Designing a nanobody against an antibiotic biosynthesis monooxygenase

The starting design is a 119-residue nanobody that sits across a helix, a loop and a strand of its target, an antibiotic biosynthesis monooxygenase from Pseudomonadota.

Starting design: EVQLVESGGGLVQPGRSLTLSCAASGFTSDRSRDGWYRQAPGKQRELVAAIFAENTYLADSVKGRFTISRDNAKNSIYLQMNSLRPEDTALYYCARRRFMFLGGGITYWGQGTQVTVSS

Target: MAAGVILEVKAKPGTGDELVAFFRSILPETRAHDGCTSVETLRNSDDPDLVVVVEVWESREQYEKYLAWQRDRGTSARLIGRLAESPSIRHFELTDA

Predicted starting complex, target first:
């Protein structure tokens, strides 16, 4: 079953541009990974420090394996170091609506 | 329409090398992931290697032995397979997926090329 993921992150004040640049640098690698079918980065129009990454994966298992891999390499720690608060990750299943 | 044609498979002894080639035709995009999948009899198809822009993915089972590359001018994708093992025996497929918003892209598949590694 295809899995949706919404990652919402709040950059440290005034650093939204740097956060978007960080995602620009790492998300091509994500697009190469097993099971990734879509990754798009959205920035809140009213709060330029708030960024959402919308992902679609072939399965939640593939996404969780990828996330563990990024954690083990220190990429997750580098992301967290740019944030004002803890990241939010929410999991979804795609529907046919 | 995108068409993918694999070549370079064959019967080889363990420890030898093969290079698989995939000639792509039709639409090209800088938002495409190109990959090599393999399927052994009775098993699910698995991603072996992929490339998106300058970034590569290699399955754990082939790291250090296989390399993927892409020649955008020739619209061609290559899998260099070194130190082949009997467990690499499979039908190898080339695939192209164009990344679109919310998973709207289509994956195009080749017909496959057989690789057999046997003593």
């Amino acid at each position: 079953m295809a899995a949706g993921v919404i990652l919402e992150v709040k950059a440290k004040p005034g650093t939204g541009d740097e956060l978007v640049a960080f995602f620009r640098s790492i998300l091509p690698e994500t697009r190469a990974h097993d099971g990734c079918t879509s990754v798009e980065t959205l920035r809140n129009s009213d709060d330029p420090d708030l960024v959402v990454v919308v992902e679609v994966w072939e399965s939640r298992e593939q996404y969780e394996k990828y996330l563990a891999w990024q954690r083990d390499r220190g990429t997750s720690a580098r992301l967290i170091g740019r944030l004002a608060e803890s990241p939010s990750i929410r999991h979804f299943e795609l529907t046919d609506a | 329409e995108v068409q993918l044609v694999e070549s370079g498979g064959g019967l080889v002894q363990p420890g030898r090398s093969l290079t698989l080639s995939c000639a792509a035709s039709g639409f090209t995009s800088d938002r495409s992931r190109d990959g090599w999948y393999r399927q052994a009899p009775g098993k699910q198809r698995e991603l072996v290697a992929a490339i998106f822009a300058e970034n590569t993915y290699l399955a754990d089972s082939v790291k250090g032995r296989f390399t993927i590359s892409r020649d955008n001018a020739k619209n061609s994708i290559y899998l260099q397979m070194n130190s082949l093992r009997p467990e690499d025996t499979a039908l190898y497929y080339c695939a192209r997926r164009r990344f679109m918003f919310l998973g709207g892209g289509i994956t195009y598949w080749g017909q496959g090329t057989q690789v057999t590694v046997s003593s």

Every structure and change in binding here is computed, not measured. Numbering runs sequentially along each chain and follows no antibody scheme.

In the binder's first recognition loop, CDR1, Arg31 forms a salt bridge with target Glu40, while Arg33 hydrogen-bonds to the target backbone at Arg31, His33 and Cys36. CDR2 lays Phe52, Asn55 and Tyr57 along the target from Pro28 to Asp34. CDR3 follows the target strand from Thr37 to Glu40, mixing side-chain packing with backbone hydrogen bonds. This design is our first incumbent, the best so far, from which variants are made.

1. Is it true that R33A+F99T+L102M binds more poorly than the incumbent? Yes, it is predicted to bind far more poorly, with no reliable placement on the target. Alanine cannot make binder Arg33's hydrogen bonds, and threonine offers much less surface than binder Phe99 spreads over target Arg31 and Cys36 through Ser38. Either loss could be responsible.

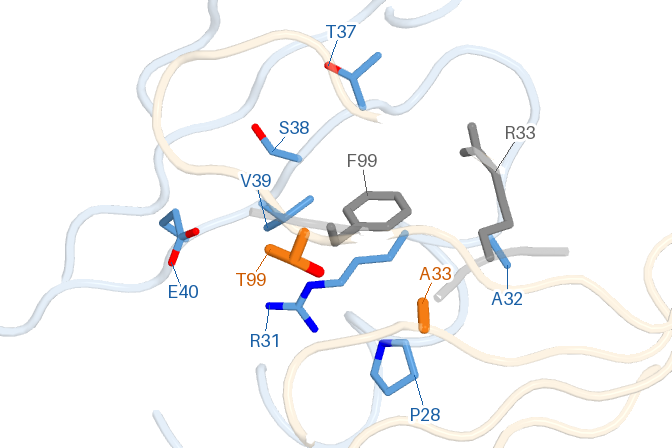
F99T and R33A near target Arg31, Ala32 and Ser38, with old side chains gray, new ones orange and target residues blue. Each close-up shows one of several predicted models, with close polar atoms joined by dashes; the discussion ignores those that don't recur across predictions.

2. Is A50M+N55H+R97S a help, a hindrance, or neither? A serious hindrance, by prediction, and no convincing complex emerges. Binder Ala50 only grazes target Ala32, and binder Asn55 rests on target Pro28 and Glu29, so larger residues may crowd the helix. Serine probably cannot reach target Thr37 as binder Arg97 does.

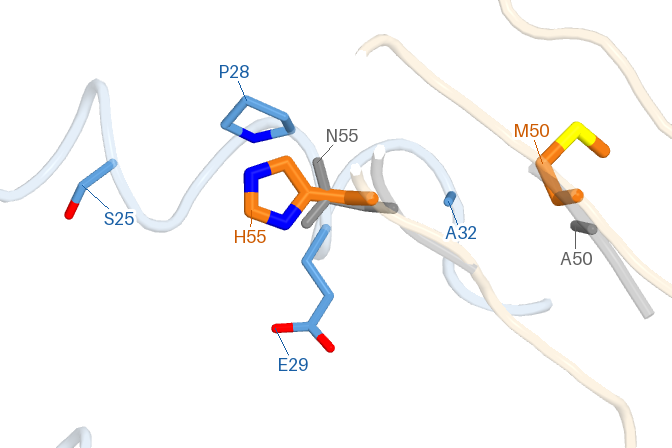
N55H and A50M near target Pro28, Glu29 and Ala32.

3. Will the target be bound less tightly after N55R+Y57I+R97S? Yes, modelled binding is much weaker, and the pose is uncertain. The variant removes the binder ring covering target Ala32, His33 and Asp34, shortens the side chain bonding to target Thr37, and lengthens the one beside target Pro28. We cannot separate these effects.

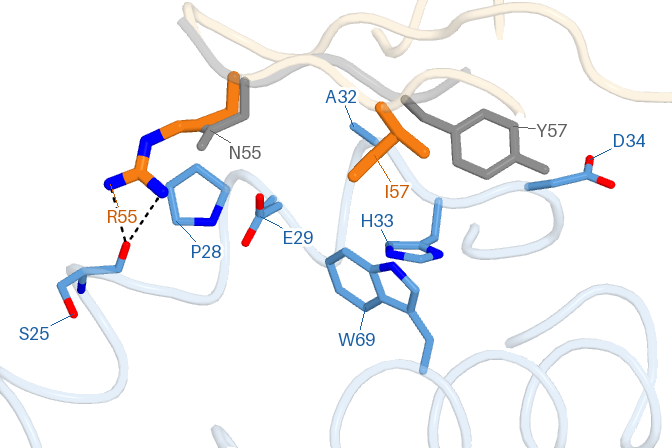
Y57I and N55R near target Pro28, Glu29, His33 and Asp34.

4. True or false: R33D+T56W+G103Y changes binding very little? False; predicted binding deteriorates sharply, leaving no dependable pose. Binder Arg33 donates hydrogen bonds to the target backbone, which the short, negative aspartate side chain cannot do. Added bulk at binder positions 56 and 103, beside target Ala32 and Ser38, may also hurt.

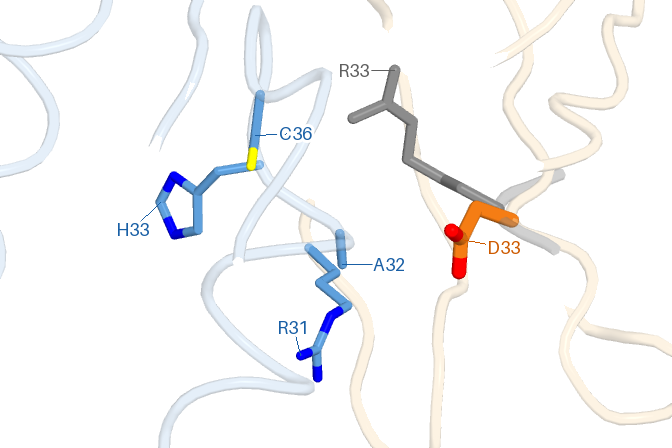
R33D laid onto the incumbent's pose, near target Arg31, His33 and Cys36.

5. What would you expect from F52Y+N55A+G103E? Expect roughly unchanged binding, so the incumbent stays. Binder Tyr52 and Ala55 preserve their predecessors' contacts with the target helix, while Glu103 has no steady partner. Hydrogen bonds to target Thr37 and Ser38 disappear, and the contacts do not explain why that costs so little.

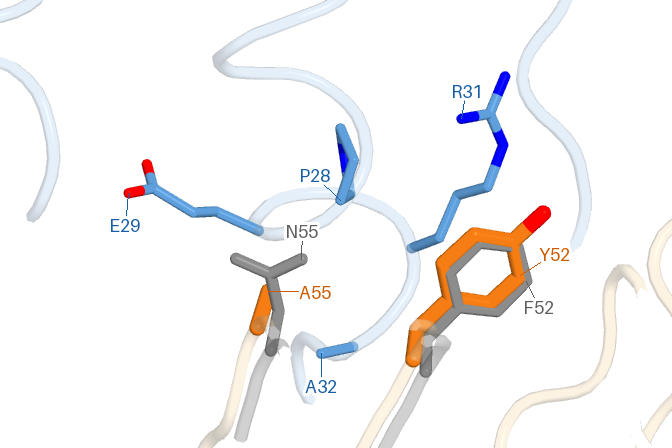
F52Y and N55A near target Pro28, Glu29, Arg31 and Ala32.

6. A colleague thinks R33Y+N55Y+R97Y weakens binding; do you agree? The prediction does: binding falls steeply, and the variant finds no clear seat. Both replaced binder arginines hydrogen-bond to the target backbone, and stiffer tyrosines may be unable to follow. The remaining tyrosine adds bulk beside target Pro28 and Glu29.

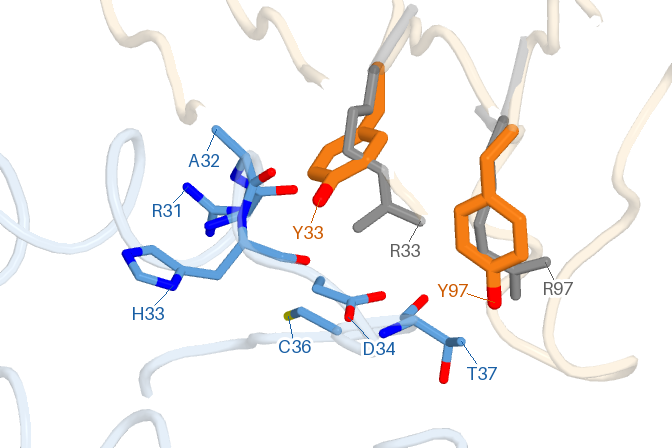
R33Y and R97Y laid onto the incumbent's pose, near target His33, Cys36 and Thr37.

7. What is your verdict on N55L alone? It is a large predicted hindrance, with no trustworthy pose. Asparagine and alanine at binder position 55 both fit against target Pro28 and Glu29. Leucine is branched and greasy, so perhaps this partly charged spot cannot accommodate its bulk.

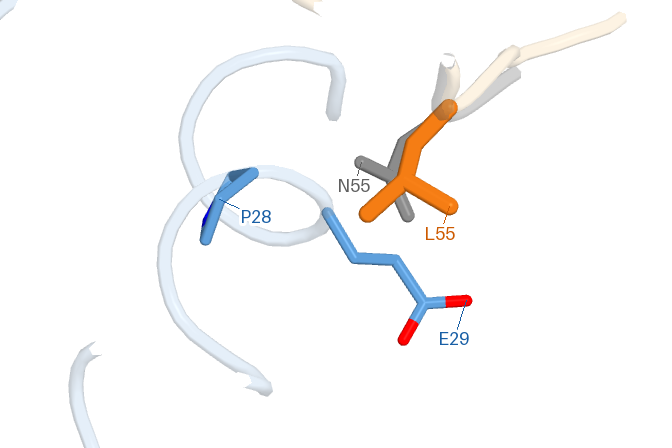
N55L beside target Pro28 and Glu29.

8. Will R97N+F101Y+L102N loosen the hold on the target? Yes, greatly, in the model, which cannot place the variant with confidence. All three swaps alter CDR3 where it meets target Thr37, Ser38 and Glu40. Asparagine may be too short at binder position 97 or too polar at 102, but neither swap is isolated.

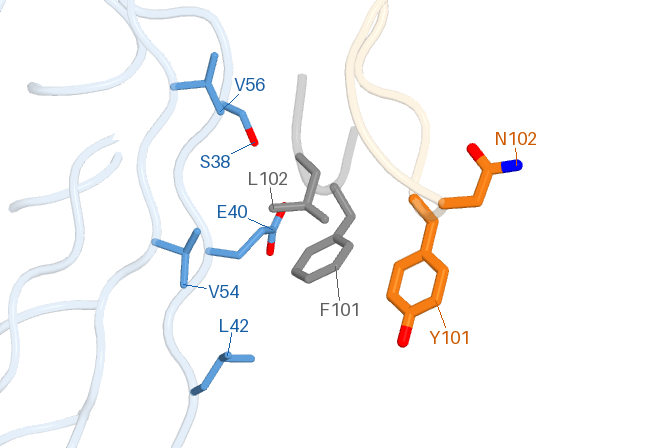
L102N and F101Y laid onto the incumbent's pose, near target Ser38, Glu40 and Val54.

9. True or false: F52Y+A53Q+R97K makes little difference? False; predicted binding improves, and this variant becomes the incumbent. Binder Tyr52 keeps the packing against target Pro28, Arg31 and Ala32, while binder Gln53 just brushes that proline. Binder Lys97, still long and positive, retains the bond to the backbone of target Thr37. Binder Met100 and Leu102 lose their backbone bonds to target Ser38, so the contacts leave the gain unexplained.

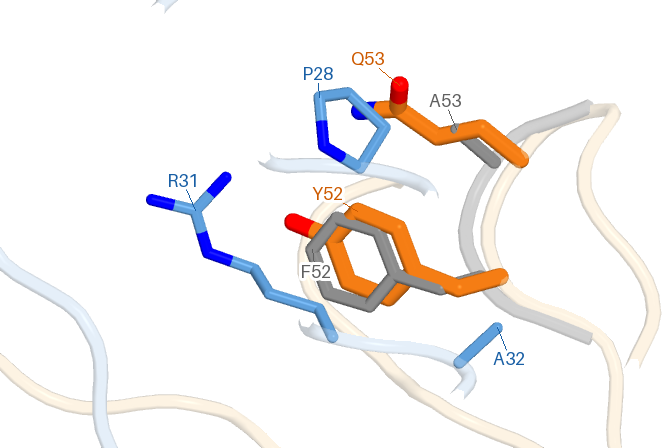
F52Y and A53Q near target Pro28, Arg31 and Ala32.

10. What should happen with F101K+G103Y+G104L? Expect weaker binding. Binder Lys101 gains a salt bridge with target Glu40, and binder Leu104 newly leans on target Thr37 and Val56. However, binder Tyr103 loses the backbone bond that glycine makes to target Ser38. Replacing both glycines may restrict the loop enough to outweigh the additions.

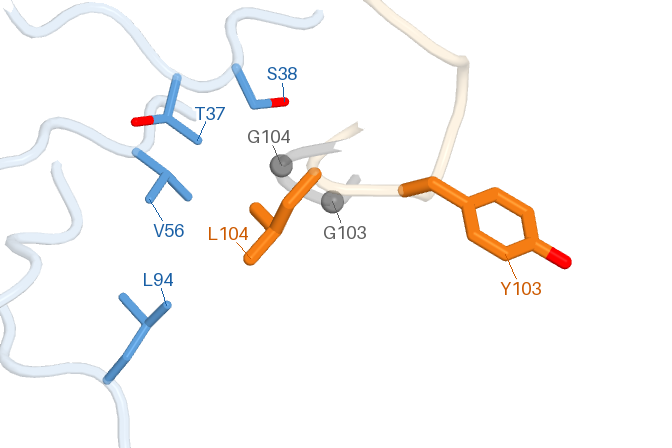
G104L and G103Y near target Thr37, Ser38 and Val56.

11. Does N55A+Y57F+F101G bind more poorly than the incumbent? No, it is predicted to bind more strongly, and all three swaps carry forward. Binder Ala55 still meets target Pro28 and Glu29, while binder Phe57 covers target Ala32 as well as His33 and Asp34. Binder Gly101 gives up most contact with target Glu40, and binder Phe99 slips off target Cys36. A snugger CDR2 or a more flexible CDR3 could account for the gain.

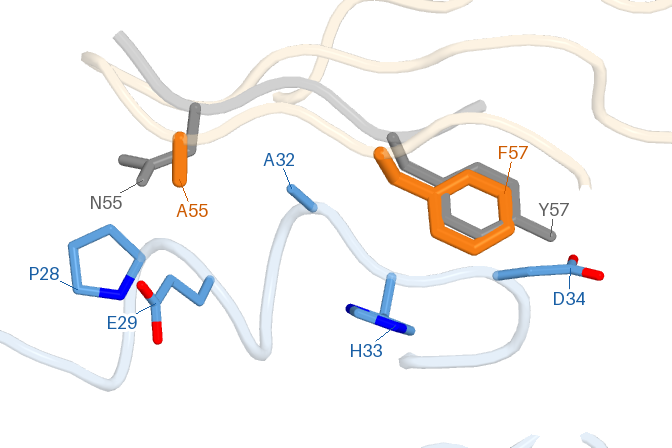
Y57F and N55A near target Pro28, Glu29, Ala32, His33 and Asp34.

12. Does R33S+G101A+L102N help, hinder, or do neither? It hinders predicted binding badly, and the docking is unresolved. Serine lacks binder Arg33's reach toward the target backbone, and asparagine puts a polar group where binder Leu102 now nestles against target Glu40 and Val54. Both are plausible causes, and so is losing the glycine.

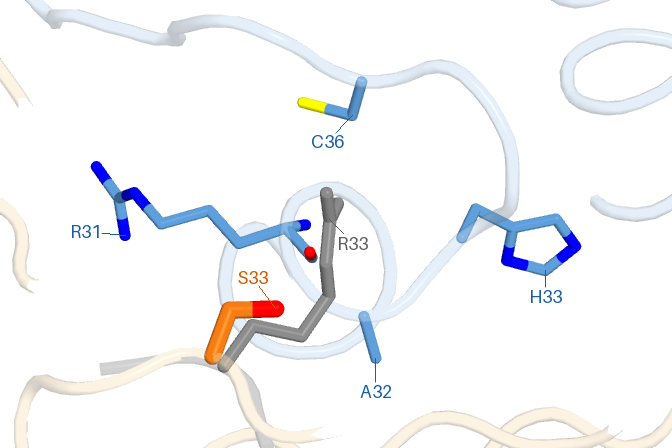
R33S laid onto the incumbent's pose, near target Arg31, His33 and Cys36.

13. Will the target be held less tightly after F57R? Yes, less tightly, by prediction. Binder Arg57 gains a hydrogen bond to target His33 but stops packing against target Asp34, and binder Asp60 loses its salt bridge with target Lys65. New bonds from binder Tyr37 to target Asp34 and binder Gly101 to target Ser38 do not compensate. A flat ring seems to suit this loop better.

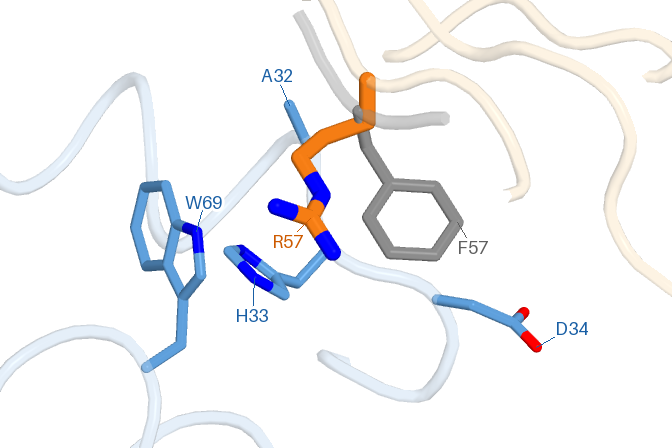
F57R near target Ala32, His33 and Asp34.

14. True or false: G105S leaves binding much as it is? False; computed binding improves, giving a new incumbent. Where glycine has no steady contact, binder Ser105 rests on target Thr37 and hydrogen-bonds to its backbone. Binder Lys97 shifts its bond from there to target Cys36, which binder Phe99 touches again, and the backbone of binder Gly101 bonds to target Ser38. The small hydroxyl side chain appears to settle CDR3, although binder Arg33 keeps only its backbone bond to target His33.

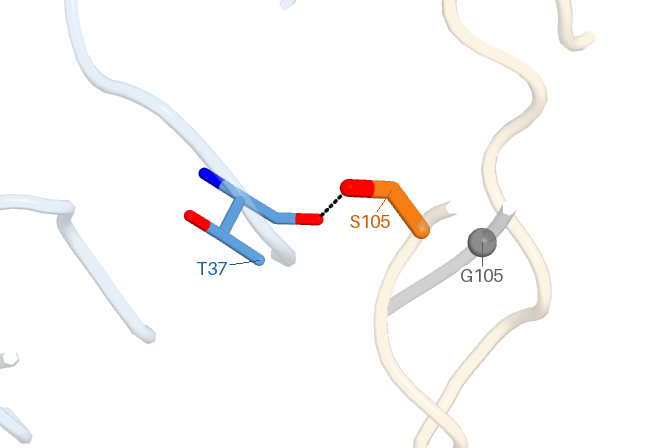
G105S beside target Thr37.

15. What would you expect of R31N+R33Y+F99S? Expect much weaker binding, with no well-defined complex. The binder surrenders the charge that pairs with target Glu40, the arginine that bonds to target His33, and the ring that spans target Arg31 and Cys36 through Ser38. Any of these could matter.

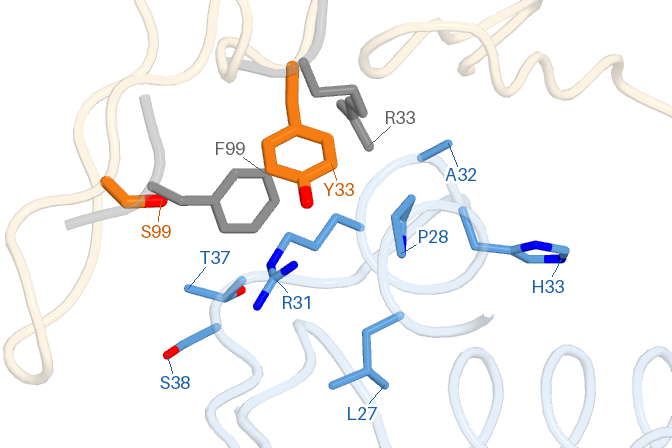
R33Y and F99S laid onto the incumbent's pose, near target Arg31, His33 and Ser38.

16. Is it true that A50M+F99Q+G101H weakens binding? Yes, predicted binding drops a long way, and no pose is credible. Glutamine is probably a poor substitute for binder Phe99's broad ring. The other swaps enlarge small binder residues beside target Ala32 and Ser38, so crowding is also possible.

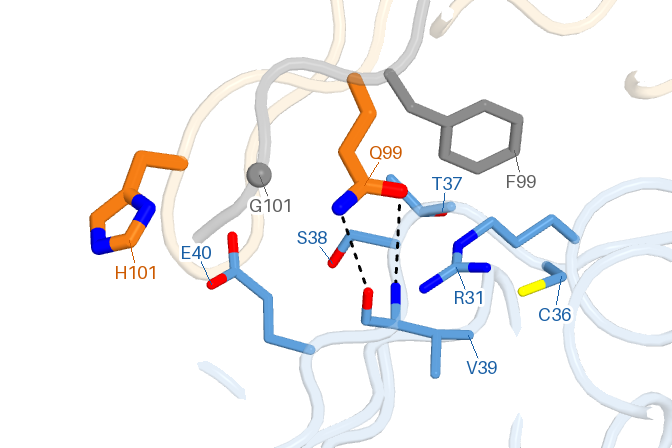
F99Q and G101H near target Arg31, Cys36, Thr37 and Ser38.

17. Is S32Q a help, a hindrance, or neither? Neither, according to the prediction, and the swap is not kept. Binder position 32 makes no lasting target contact as serine or glutamine, which probably explains the indifference.

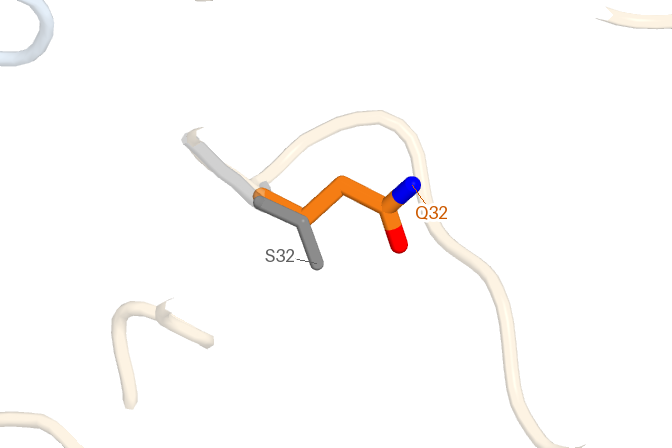
S32Q, with no target residue close enough to be drawn.

18. Will R33Q+F57H+L58Y make binding less tight? Yes, far less tight in the model, with the placement in doubt. Glutamine lacks binder Arg33's charge and length, and histidine offers target Ala32, His33 and Asp34 a smaller, more polar ring. Binder Leu58 has no steady target contact, making the other two swaps the likelier causes.

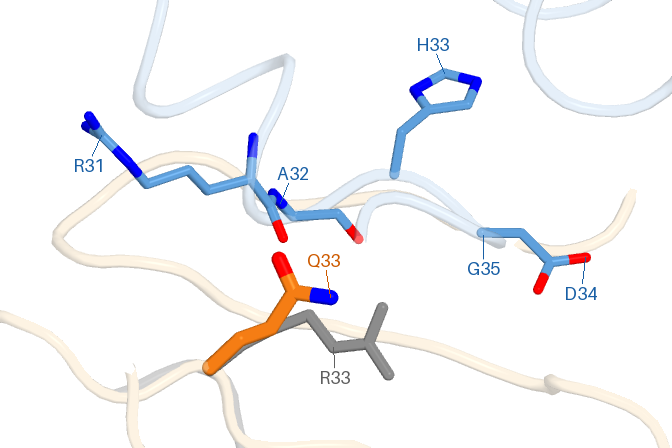
R33Q laid onto the incumbent's pose, near target Ala32, His33 and Asp34.

19. True or false: G101K hardly changes binding? False; predicted binding deteriorates. Binder Lys101 only skims target Glu40 and loses glycine's backbone bond to target Ser38, while binder Leu102 comes away from that glutamate. Here the loop's shape seems to matter more than offering an opposite charge.

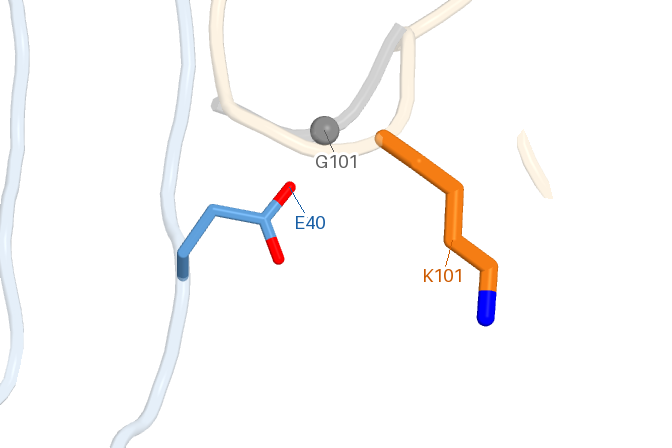
G101K beside target Glu40.

The best design overall is variant 14, which carries F52Y+A53Q+N55A+Y57F+R97K+F101G+G105S and is predicted to bind far better than the start.

Final design: EVQLVESGGGLVQPGRSLTLSCAASGFTSDRSRDGWYRQAPGKQRELVAAIYQEATFLADSVKGRFTISRDNAKNSIYLQMNSLRPEDTALYYCARKRFMGLGGSITYWGQGTQVTVSS

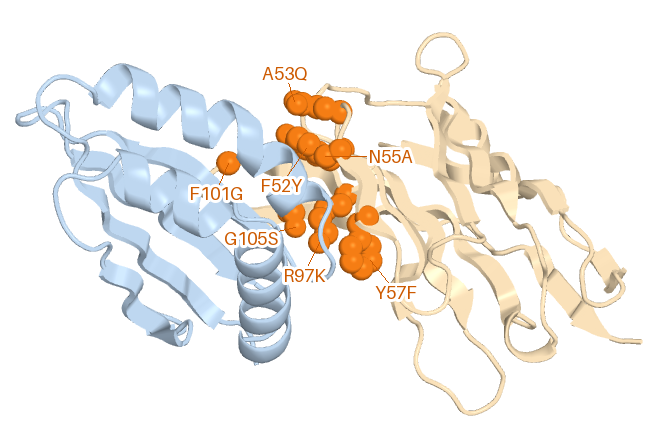
The final complex, with the target pale blue, the binder pale orange and side chains that differ from the start as orange spheres.

So what does this target want? Against its helix and loop, the predictions favor aromatic rings at binder positions 52, 57 and 99, with a small residue such as alanine at 55. For its exposed backbone, they favor long, positive hydrogen-bond donors in binder Arg33 and Lys97, joined by Ser105, the only improvement traced to a single swap. Along the strand, they favor a flexible Gly101 and a hydrophobic Leu102 in the binder. Salt bridges from binder Arg31 and Asp60 to target Glu40 and Lys65 complete the modelled interface.

The predictions argue directly against leucine at binder position 55, arginine at 57 and lysine at 101. They also disfavor every variant that replaces binder Arg33 or Phe99, though those swaps always come with others. Overall, they favor modest changes that preserve the fit over added bulk or charge.